# Antibody Fv variants against ribosomal protein bS16

The Fv covered a mixed surface on small ribosomal subunit protein bS16: strands presenting backbone groups and nonpolar side chains, beside a helix carrying acidic residues, a tryptophan and a lysine. All structures and binding effects described here were computed, and none was measured.

Target sequence: MAVKIRLKRMGSKRKPFYRIVVADSRSPRDGRFIEAVGYYNPLTNPVDLKLNEEDILNWLQKGAQPSDTVRNLLGSKGIMQKYHEARFAKK

Starting Fv: VH: QVQLQQSGPRLVRPSQTLSLTCAISGDSVSTYFITWNWIRQSPSRGLEWLGYTLYDGGWSNDYAVSVKSRITVNPDTSRNQFTLQLNSVTPEDTALYYCARMKRSLGKEYWGQGTLVTVSS VL: QSALTQPASVSGSPGQSITISCTGTSSDIGSYNFVSWYQQHPDKAPKVLLYYVNKRPSGVSSRFSGSKSGNTASLTISGLQAEDQADYHCSSGENSYNLVFGGGTKLTVL

Folding the sequences together gives this model.
Amino acid sequence: MAVKIRLKRMGSKRKPFYRIVVADSRSPRDGRFIEAVGYYNPLTNPVDLKLNEEDILNWLQKGAQPSDTVRNLLGSKGIMQKYHEARFAKK
Amino acid sequence: QVQLQQSGPRLVRPSQTLSLTCAISGDSVSTYFITWNWIRQSPSRGLEWLGYTLYDGGWSNDYAVSVKSRITVNPDTSRNQFTLQLNSVTPEDTALYYCARMKRSLGKEYWGQGTLVTVSS
Amino acid sequence: QSALTQPASVSGSPGQSITISCTGTSSDIGSYNFVSWYQQHPDKAPKVLLYYVNKRPSGVSSRFSGSKSGNTASLTISGLQAEDQADYHCSSGENSYNLVFGGGTKLTVL
Repeated sequence: MAVKIRLKRMGSKRKPFYRIVVADSRSPRDGRFIEAVGYYNPLTNPVDLKLNEEDILNWLQKGAQPSDTVRNLLGSKGIMQKYHEARFAKK
Repeated sequence: QVQLQQSGPRLVRPSQTLSLTCAISGDSVSTYFITWNWIRQSPSRGLEWLGYTLYDGGWSNDYAVSVKSRITVNPDTSRNQFTLQLNSVTPEDTALYYCARMKRSLGKEYWGQGTLVTVSS
Repeated sequence: QSALTQPASVSGSPGQSITISCTGTSSDIGSYNFVSWYQQHPDKAPKVLLYYVNKRPSGVSSRFSGSKSGNTASLTISGLQAEDQADYHCSSGENSYNLVFGGGTKLTVL
């Protein structure tokens, strides 16, 4: 099963916020998802970003592919670096 | 170390509401992306998942179809616990009831000790 | 979501391997990997043996292994020991949150 980590839009048209979700790659962007792993509200000051690092690292190790936006969010919190280091250490 | 302590009555009369409480130590009921579940077990039906509450920036619930019309699972952040309310019980609701903290994608599960609830006159 | 089918009982002798099946549908076990196995000794809560088809939590013996094919998941216990005598339950779901259990399998060690 090919899975992605992507944003699922929530809230209203003028006040969106997002769940960061793992979903089947064939599922619609704002449709059904497998697991929620984060919360992102870009409209707050400061930005409200919650990431469950352990869950995300686990899904990355299973081959889940973050969207470009999610990859940038994960990178901003050092999670992509931890993922790469964890894969290197296993070798 | 996460621990779950169950409490509630052991005998409930038919047509009444079964109410159970699961107190949490070592974690918060509002920890993001954790499901707080109720499961029951009887000799005739085995293990039966009933439902959960989940915090993911808001509270959401899901319930088994078999009990969906009668069940409510509620978080209580002030007491760091969650509750089961099952309405209009019958003797078929007699079971050993468990609460459980689950992160199933990581295989991390903590179960309460179980509460045997008998529904009879 | 449908109940999962397990055999009511299985038996084996110490040192042998046994396999317990869990059959669901194409919409759960056939499509998703949220298959878990639980061991339950008398008067105890169930304990997770396997999750995500074949992953073992910390502290679970490598004698327990899991697989799936089509709509059927399998638990294999190798090197059977007396303390393996217990009830075994499978569970599955269409996501990582909700779940349906199988009817359970009583394992007798002869």

Numbering is sequential along each chain, and binder residues are marked heavy or light. In the starting model, CDR-L3 lay against target Ile34 to Ala36, CDR-H1 covered the adjoining strand surface, and CDR-H3 faced the helix around target Asp55. Each trial edited the best design so far, called the reference, and was compared with it.

## 1. Light V53L

Light V53L left predicted binding essentially unchanged and was not kept. Neither valine nor leucine made a steady target contact from this CDR-L2 position, so the extra carbon probably had nothing to act on.

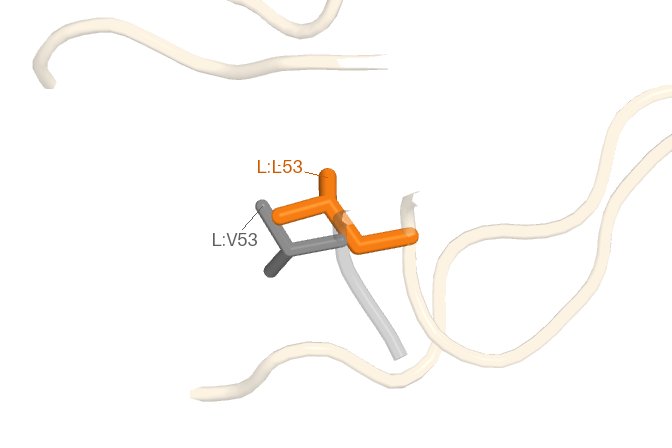
Light V53L is shown with the old side chain gray and the new one orange; target residues, blue in close-ups, are too distant to appear. Each close-up shows one of several predicted models, with close polar atoms joined by dashes; some don't hold up in repeat predictions, and the text doesn't count them.

## 2. Heavy F33I / light Y52D

Heavy F33I / light Y52D ranked worse and was dropped. In the reference, heavy Phe33 of CDR-H1 lay across target Ala36, Val37, Gly38 and Asn52, while light Tyr52 of CDR-L2 rested against target Lys62. The variant could not be placed reliably. Losing either aromatic face may have cost packing, but their effects could not be separated.

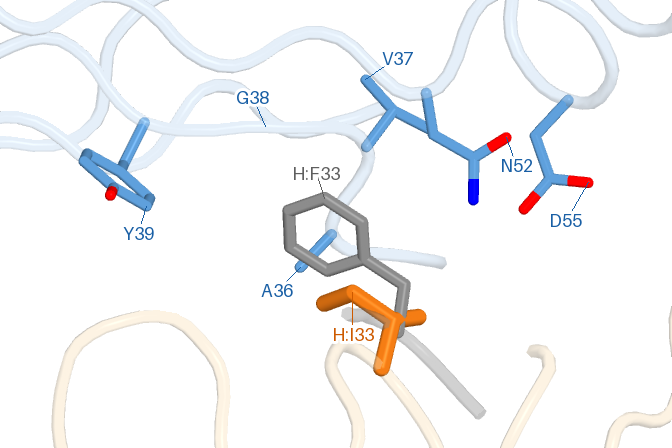
Heavy F33I is shown beside target Ala36 to Tyr39, Asn52 and Asp55.

## 3. Heavy F33W / light Y52L

Heavy F33W / light Y52L came out far behind in the prediction, and the reference stood. The pair enlarged the ring over the target strand and replaced the ring beside target Lys62 with a branched chain. Without a dependable pose, neither edit could be singled out.

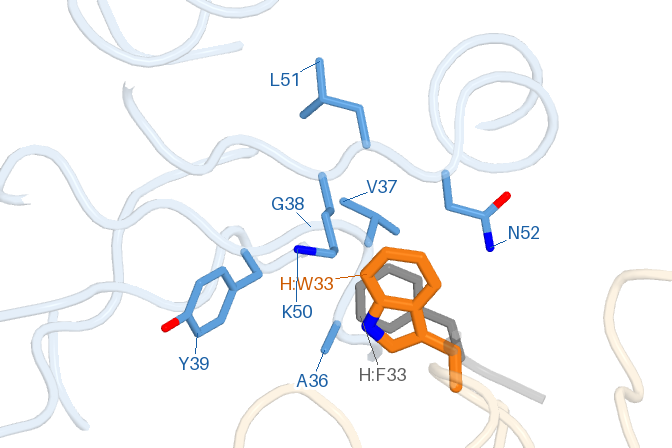
Heavy F33W appears with target Ala36 to Tyr39 and Lys50 to Asn52.

## 4. Heavy F33K / light F34L

Heavy F33K / light F34L was expected to be a much weaker binder and was discarded. Light Phe34 of CDR-L1 had touched target Ile34 and Trp59. Lysine at heavy 33 may have brought a charge onto a largely nonpolar patch, although no trustworthy pose was available to support this.

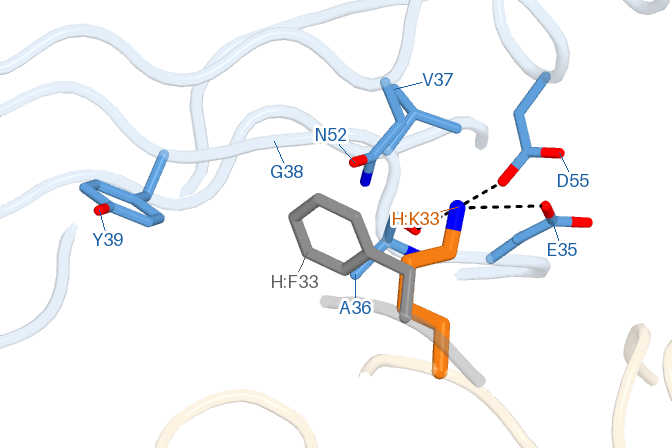
Heavy F33K is drawn against target Glu35 to Tyr39, Asn52 and Asp55.

## 5. Heavy Y32L

Heavy Y32L improved predicted binding and became the reference. Tyrosine at this CDR-H1 position had leaned on target Lys50. Leucine kept that contact and also reached target Tyr39. Its compact, branched shape plausibly fitted better between an aromatic ring and the hydrocarbon stem of a lysine.

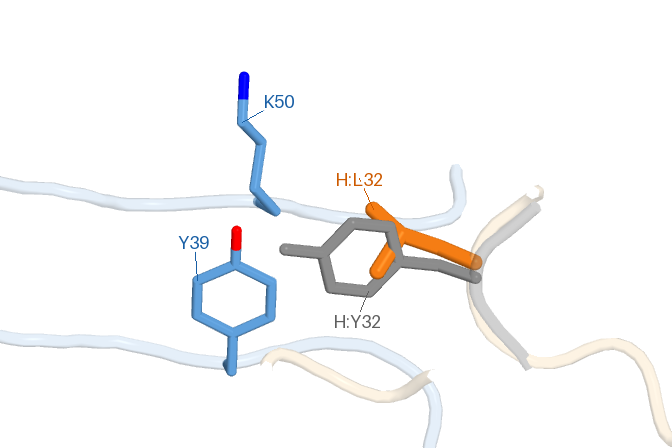
Heavy Y32L is shown next to target Tyr39 and Lys50.

## 6. Heavy L106S

Heavy L106S was inferior by the score and was not retained. The CDR-H3 leucine had rested on target Glu54 and Asn58, whereas serine found no steady partner. Also lost were the salt bridge from heavy Lys108 to target Glu54 and the packing of heavy Lys103 on target Asp55 and heavy Leu32 on target Tyr39. Light Tyr52 gained a hydrogen bond to target Lys62, apparently too little to compensate. Leucine's bulk may have helped seat the loop.

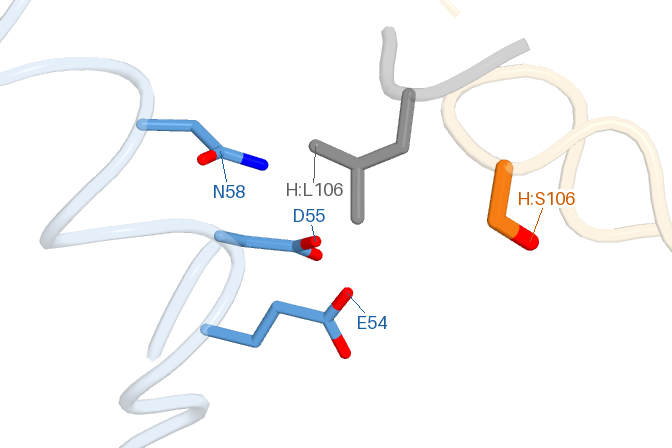
Heavy L106S appears beside target Glu54, Asp55 and Asn58.

## 7. Heavy F33V/D56E

Heavy F33V/D56E ranked far worse, leaving the reference in place. Valine still touched target Ala36 and Asn52 but no longer covered target Val37 and Gly38. In CDR-H2, heavy Glu56 preserved the salt bridge to target Arg19 and added packing against it. Reduced strand coverage seemed the likelier cause, though neither edit was tested alone.

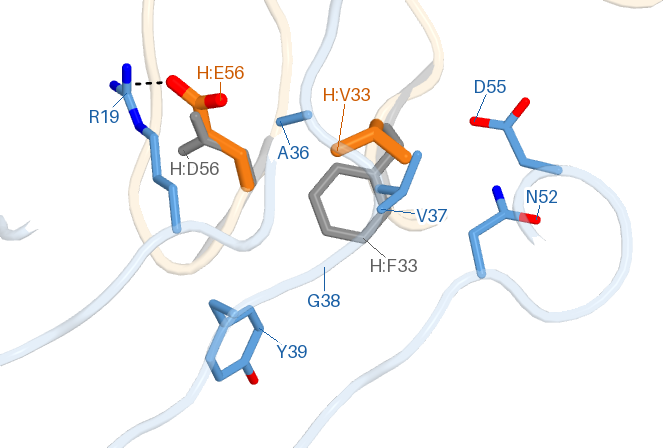
Heavy F33V/D56E is shown with target Arg19, Ala36 to Tyr39 and Asn52.

## 8. Heavy F33W/K103N

Predicted binding was reduced by heavy F33W/K103N, and the pair was set aside. Tryptophan kept the phenylalanine's contacts and extended to target Lys50 and Leu51. In CDR-H3, heavy Lys103 had packed against target Asp55 and formed a salt bridge with it, while asparagine only grazed target Glu35. Heavy Ser60 lost its hydrogen bond to target Arg19, and light Tyr52 lost contact with target Trp59.

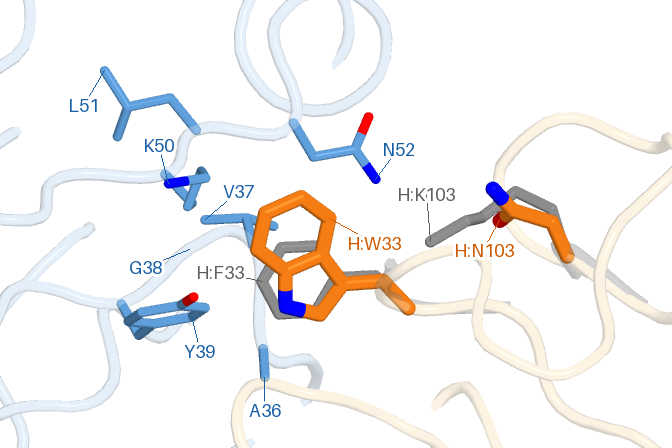
Heavy F33W/K103N is drawn with target Ala36 to Tyr39 and Lys50 to Asn52.

## 9. Heavy K103N

Heavy K103N alone fell far behind in the prediction and was rejected. Asparagine hydrogen-bonded to target Asp55, and heavy Leu106 gained packing there, but the salt bridge was gone, as was the bond from heavy Ser60 to target Arg19. A short, neutral amide seemed a poor substitute for a positive charge at this acidic patch. The milder loss in trial 8 suggested that heavy Trp33 had partly compensated.

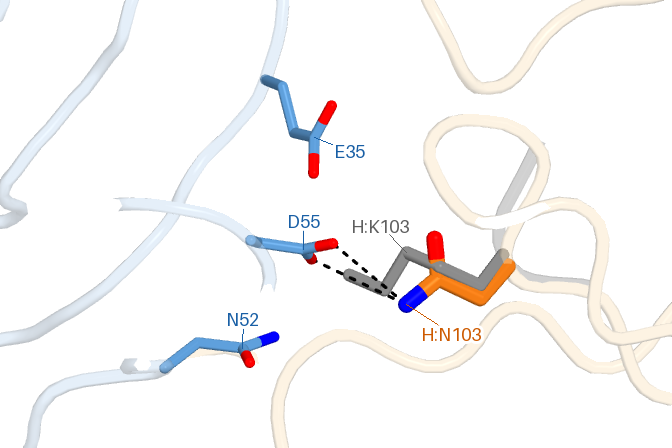
Heavy K103N is shown among target Glu35, Asn52 and Asp55.

## 10. Light S96A

Light S96A came out ahead in the prediction and was carried forward. The CDR-L3 serine had made side-chain hydrogen bonds to target Glu35 and the backbone of target Ile34. Alanine gave these up but kept the backbone-to-backbone bond with target Ile34 and the packing on target Glu35. The hydroxyl's bonds may not have repaid the cost of removing it from water.

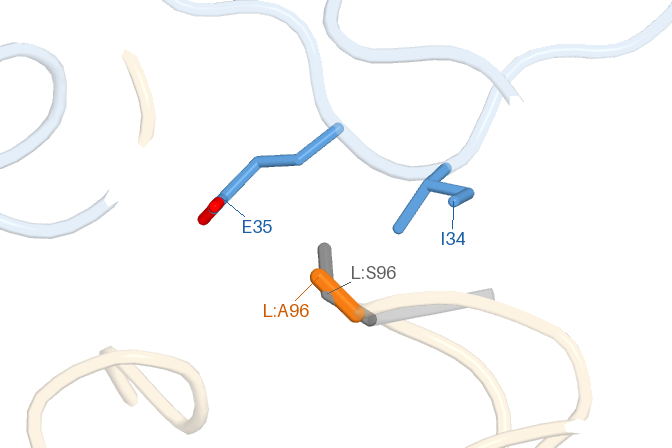
Light S96A appears against target Ile34 and Glu35.

## 11. Heavy S105L

Heavy S105L was far inferior by the score and was dropped. This CDR-H3 serine had hydrogen-bonded to target Glu35 through its side chain and to target Asn58 through its backbone. The variant had no reliable placement. Leucine lacks the hydroxyl and may also have been too bulky for this polar site.

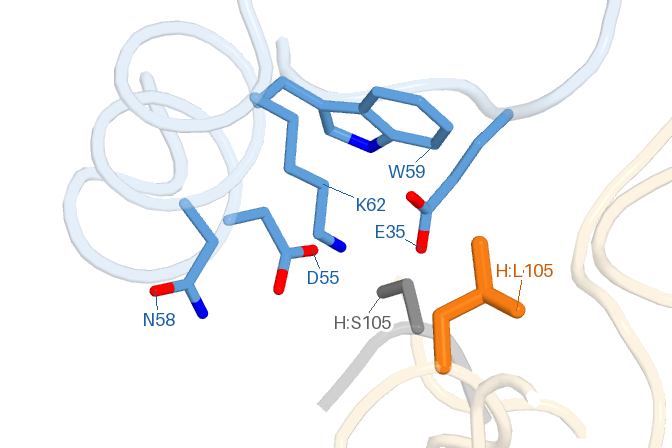
Heavy S105L is shown with target Glu35, Asp55, Asn58, Trp59 and Lys62.

## 12. Heavy M102I/S105G

Heavy M102I/S105G sharply reduced predicted binding, so the reference stayed. No convincing pose emerged. Glycine removed the hydroxyl that had reached target Glu35, as leucine had, which fitted a role for that bond. Heavy Met102 had no steady target contact, but a β-branched replacement could have reshaped CDR-H3, so the cause remained uncertain.

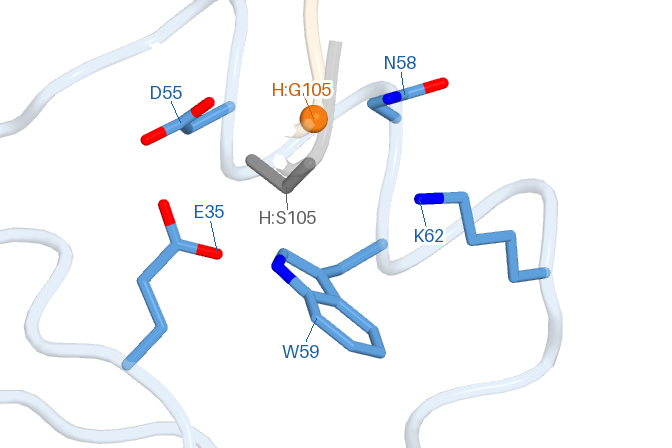
Heavy S105G is drawn near target Glu35, Asp55, Asn58, Trp59 and Lys62.

## 13. Light N95I

Light N95I ranked far worse and was not kept. Isoleucine touched target Ile34 from CDR-L3, just as asparagine had, so the local contacts did not explain the result. Farther away, heavy Leu32 lost target Tyr39 and heavy Phe33 lost target Asn52, while heavy Leu106 gained target Asp55, hinting at a shift in how the Fv sat.

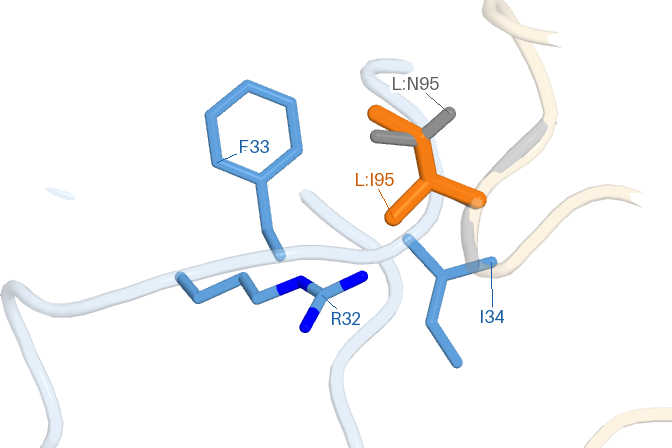
Light N95I appears beside target Arg32, Phe33 and Ile34.

## 14. Light F34L/Y52D

Light F34L/Y52D was expected to be a stronger binder and became the reference. Light Phe34 had rested on target Ile34 and Trp59, whereas leucine only brushed the former. Light Tyr52 had lain against target Trp59 and Lys62, and aspartate kept the lysine contact while adding a salt bridge to it.

The charge pair plausibly outweighed the lost aromatic packing, though neither edit was isolated. Each had appeared in a losing pair, in trials 2 and 4, which pointed toward the heavy Phe33 edits as the liability there.

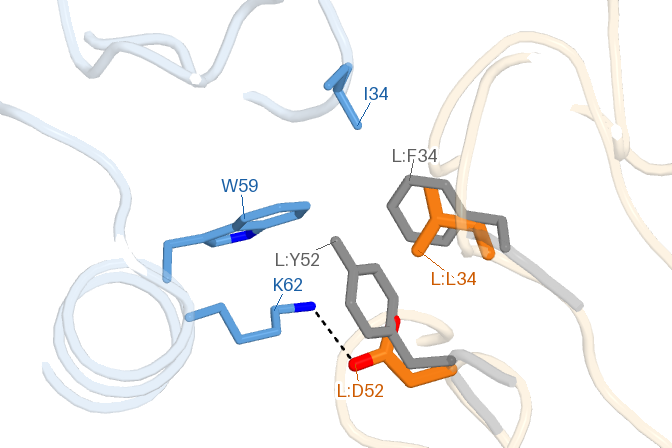
Light F34L/Y52D is shown with target Ile34, Trp59 and Lys62.

## 15. Light A96G

With light A96G, predicted binding was greatly reduced, and alanine was retained. It had supplied packing on target Glu35 and a backbone bond with target Ile34, but the glycine variant could not be positioned with confidence. Removing the methyl group probably cost packing and loosened the backbone needed for that bond.

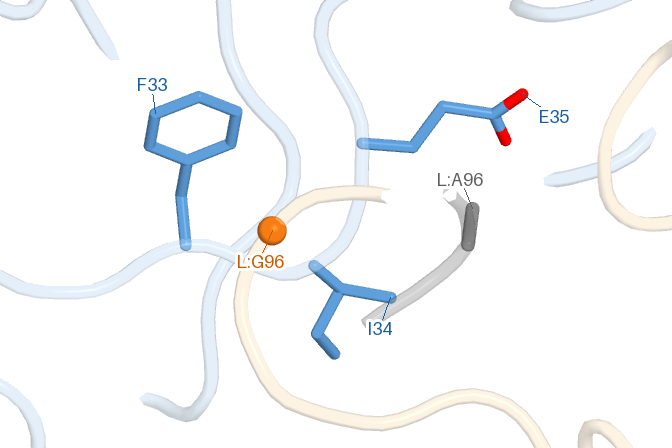
Light A96G is laid onto the earlier design's pose, beside target Phe33, Ile34 and Glu35.

## 16. Light Y32R

Light Y32R ranked about level with the reference and was not adopted. The CDR-L1 tyrosine had touched target Ile34, while arginine made no lasting contact. That packing therefore appeared to contribute little.

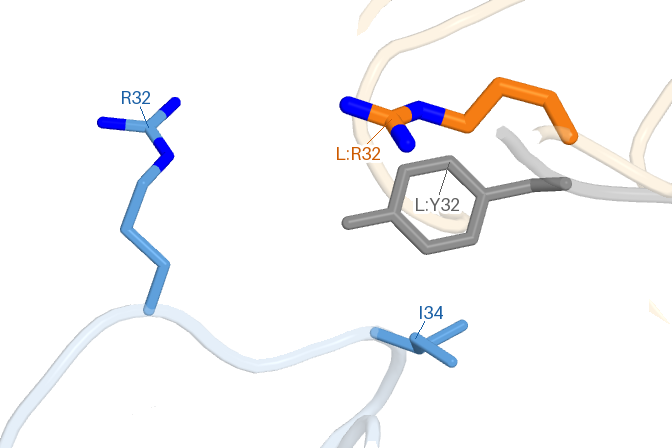
Light Y32R is drawn near target Arg32 and Ile34.

## 17. Light Y97I

Light Y97I came out far behind in the prediction and was discarded. The CDR-L3 tyrosine had laid its ring on target Glu35 and hydrogen-bonded to the backbone of target Ala36. Isoleucine offers neither a flat face nor a hydroxyl, a likely reason for the loss, though its pose was too uncertain to interpret.

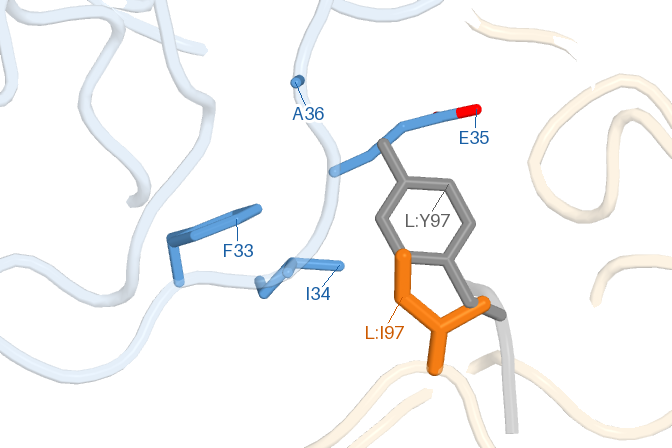
Light Y97I is overlaid on the earlier design's pose, with target Phe33 to Ala36.

## 18. Light N95Y

Light N95Y was expected to bind much more weakly, and the reference stood. Asparagine had contacted target Ile34, but tyrosine settled on target Arg32 instead. Light Leu34 gained packing on target Ile34, yet light Ala96 lost both its backbone bond to that residue and its contact with target Glu35. Together with trial 13, this suggested that larger, more hydrophobic side chains here disturbed the fit of other residues.

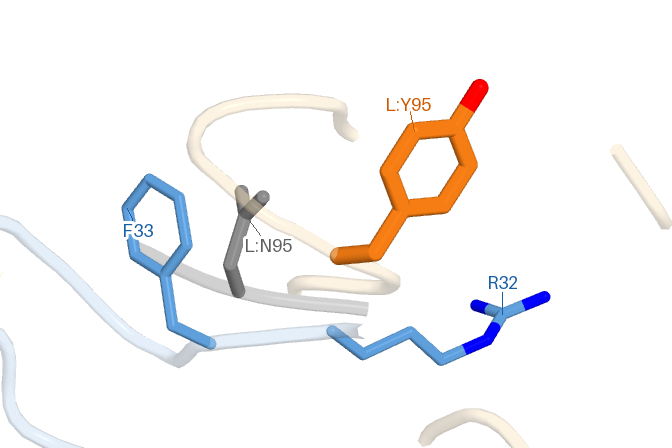
Light N95Y is shown near target Arg32 and Phe33, with the old binder laid onto the new pose.

## The final design

The best design was the reference from trial 14, carrying heavy Y32L and light F34L/Y52D/S96A. It ranked far better than the start, and its interface was predicted with moderate confidence.

Final Fv: VH: QVQLQQSGPRLVRPSQTLSLTCAISGDSVSTLFITWNWIRQSPSRGLEWLGYTLYDGGWSNDYAVSVKSRITVNPDTSRNQFTLQLNSVTPEDTALYYCARMKRSLGKEYWGQGTLVTVSS VL: QSALTQPASVSGSPGQSITISCTGTSSDIGSYNLVSWYQQHPDKAPKVLLYDVNKRPSGVSSRFSGSKSGNTASLTISGLQAEDQADYHCSSGENAYNLVFGGGTKLTVL

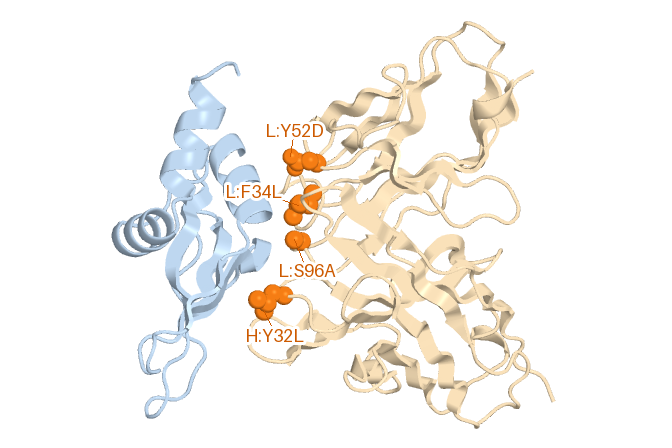
The whole final complex is shown with the target pale blue, the binder pale orange and the side chains that differ from the start as orange spheres.

## What the target wants from a binder

Along the target strands, the predictions favored close packing and backbone hydrogen bonds: alanine at light 96 against target Ile34 and Glu35, tyrosine at light 97 reaching target Ala36, and a small, polar asparagine at light 95. Leucine suited heavy 32, beside target Tyr39 and Lys50. An aromatic ring at heavy 33 covered target Ala36 to Gly38, although that position was only ever edited in pairs.

Around the helix, they favored complementary charges, with heavy Lys103 facing target Glu35 and Asp55, and light Asp52, introduced together with light Leu34, facing target Lys62. Heavy 105 was best served by a small hydrogen-bonding serine, and heavy 106 by leucine's nonpolar bulk. Salt bridges from heavy Lys108 to target Glu54 and heavy Asp56 to target Arg19 were also modelled, but were not tested in isolation.

The predictions argued against neutralizing heavy 103, shrinking heavy 106, placing bulky hydrophobic residues at heavy 105 or light 95, using glycine at light 96, or removing the ring at light 97 and, less certainly, heavy 33.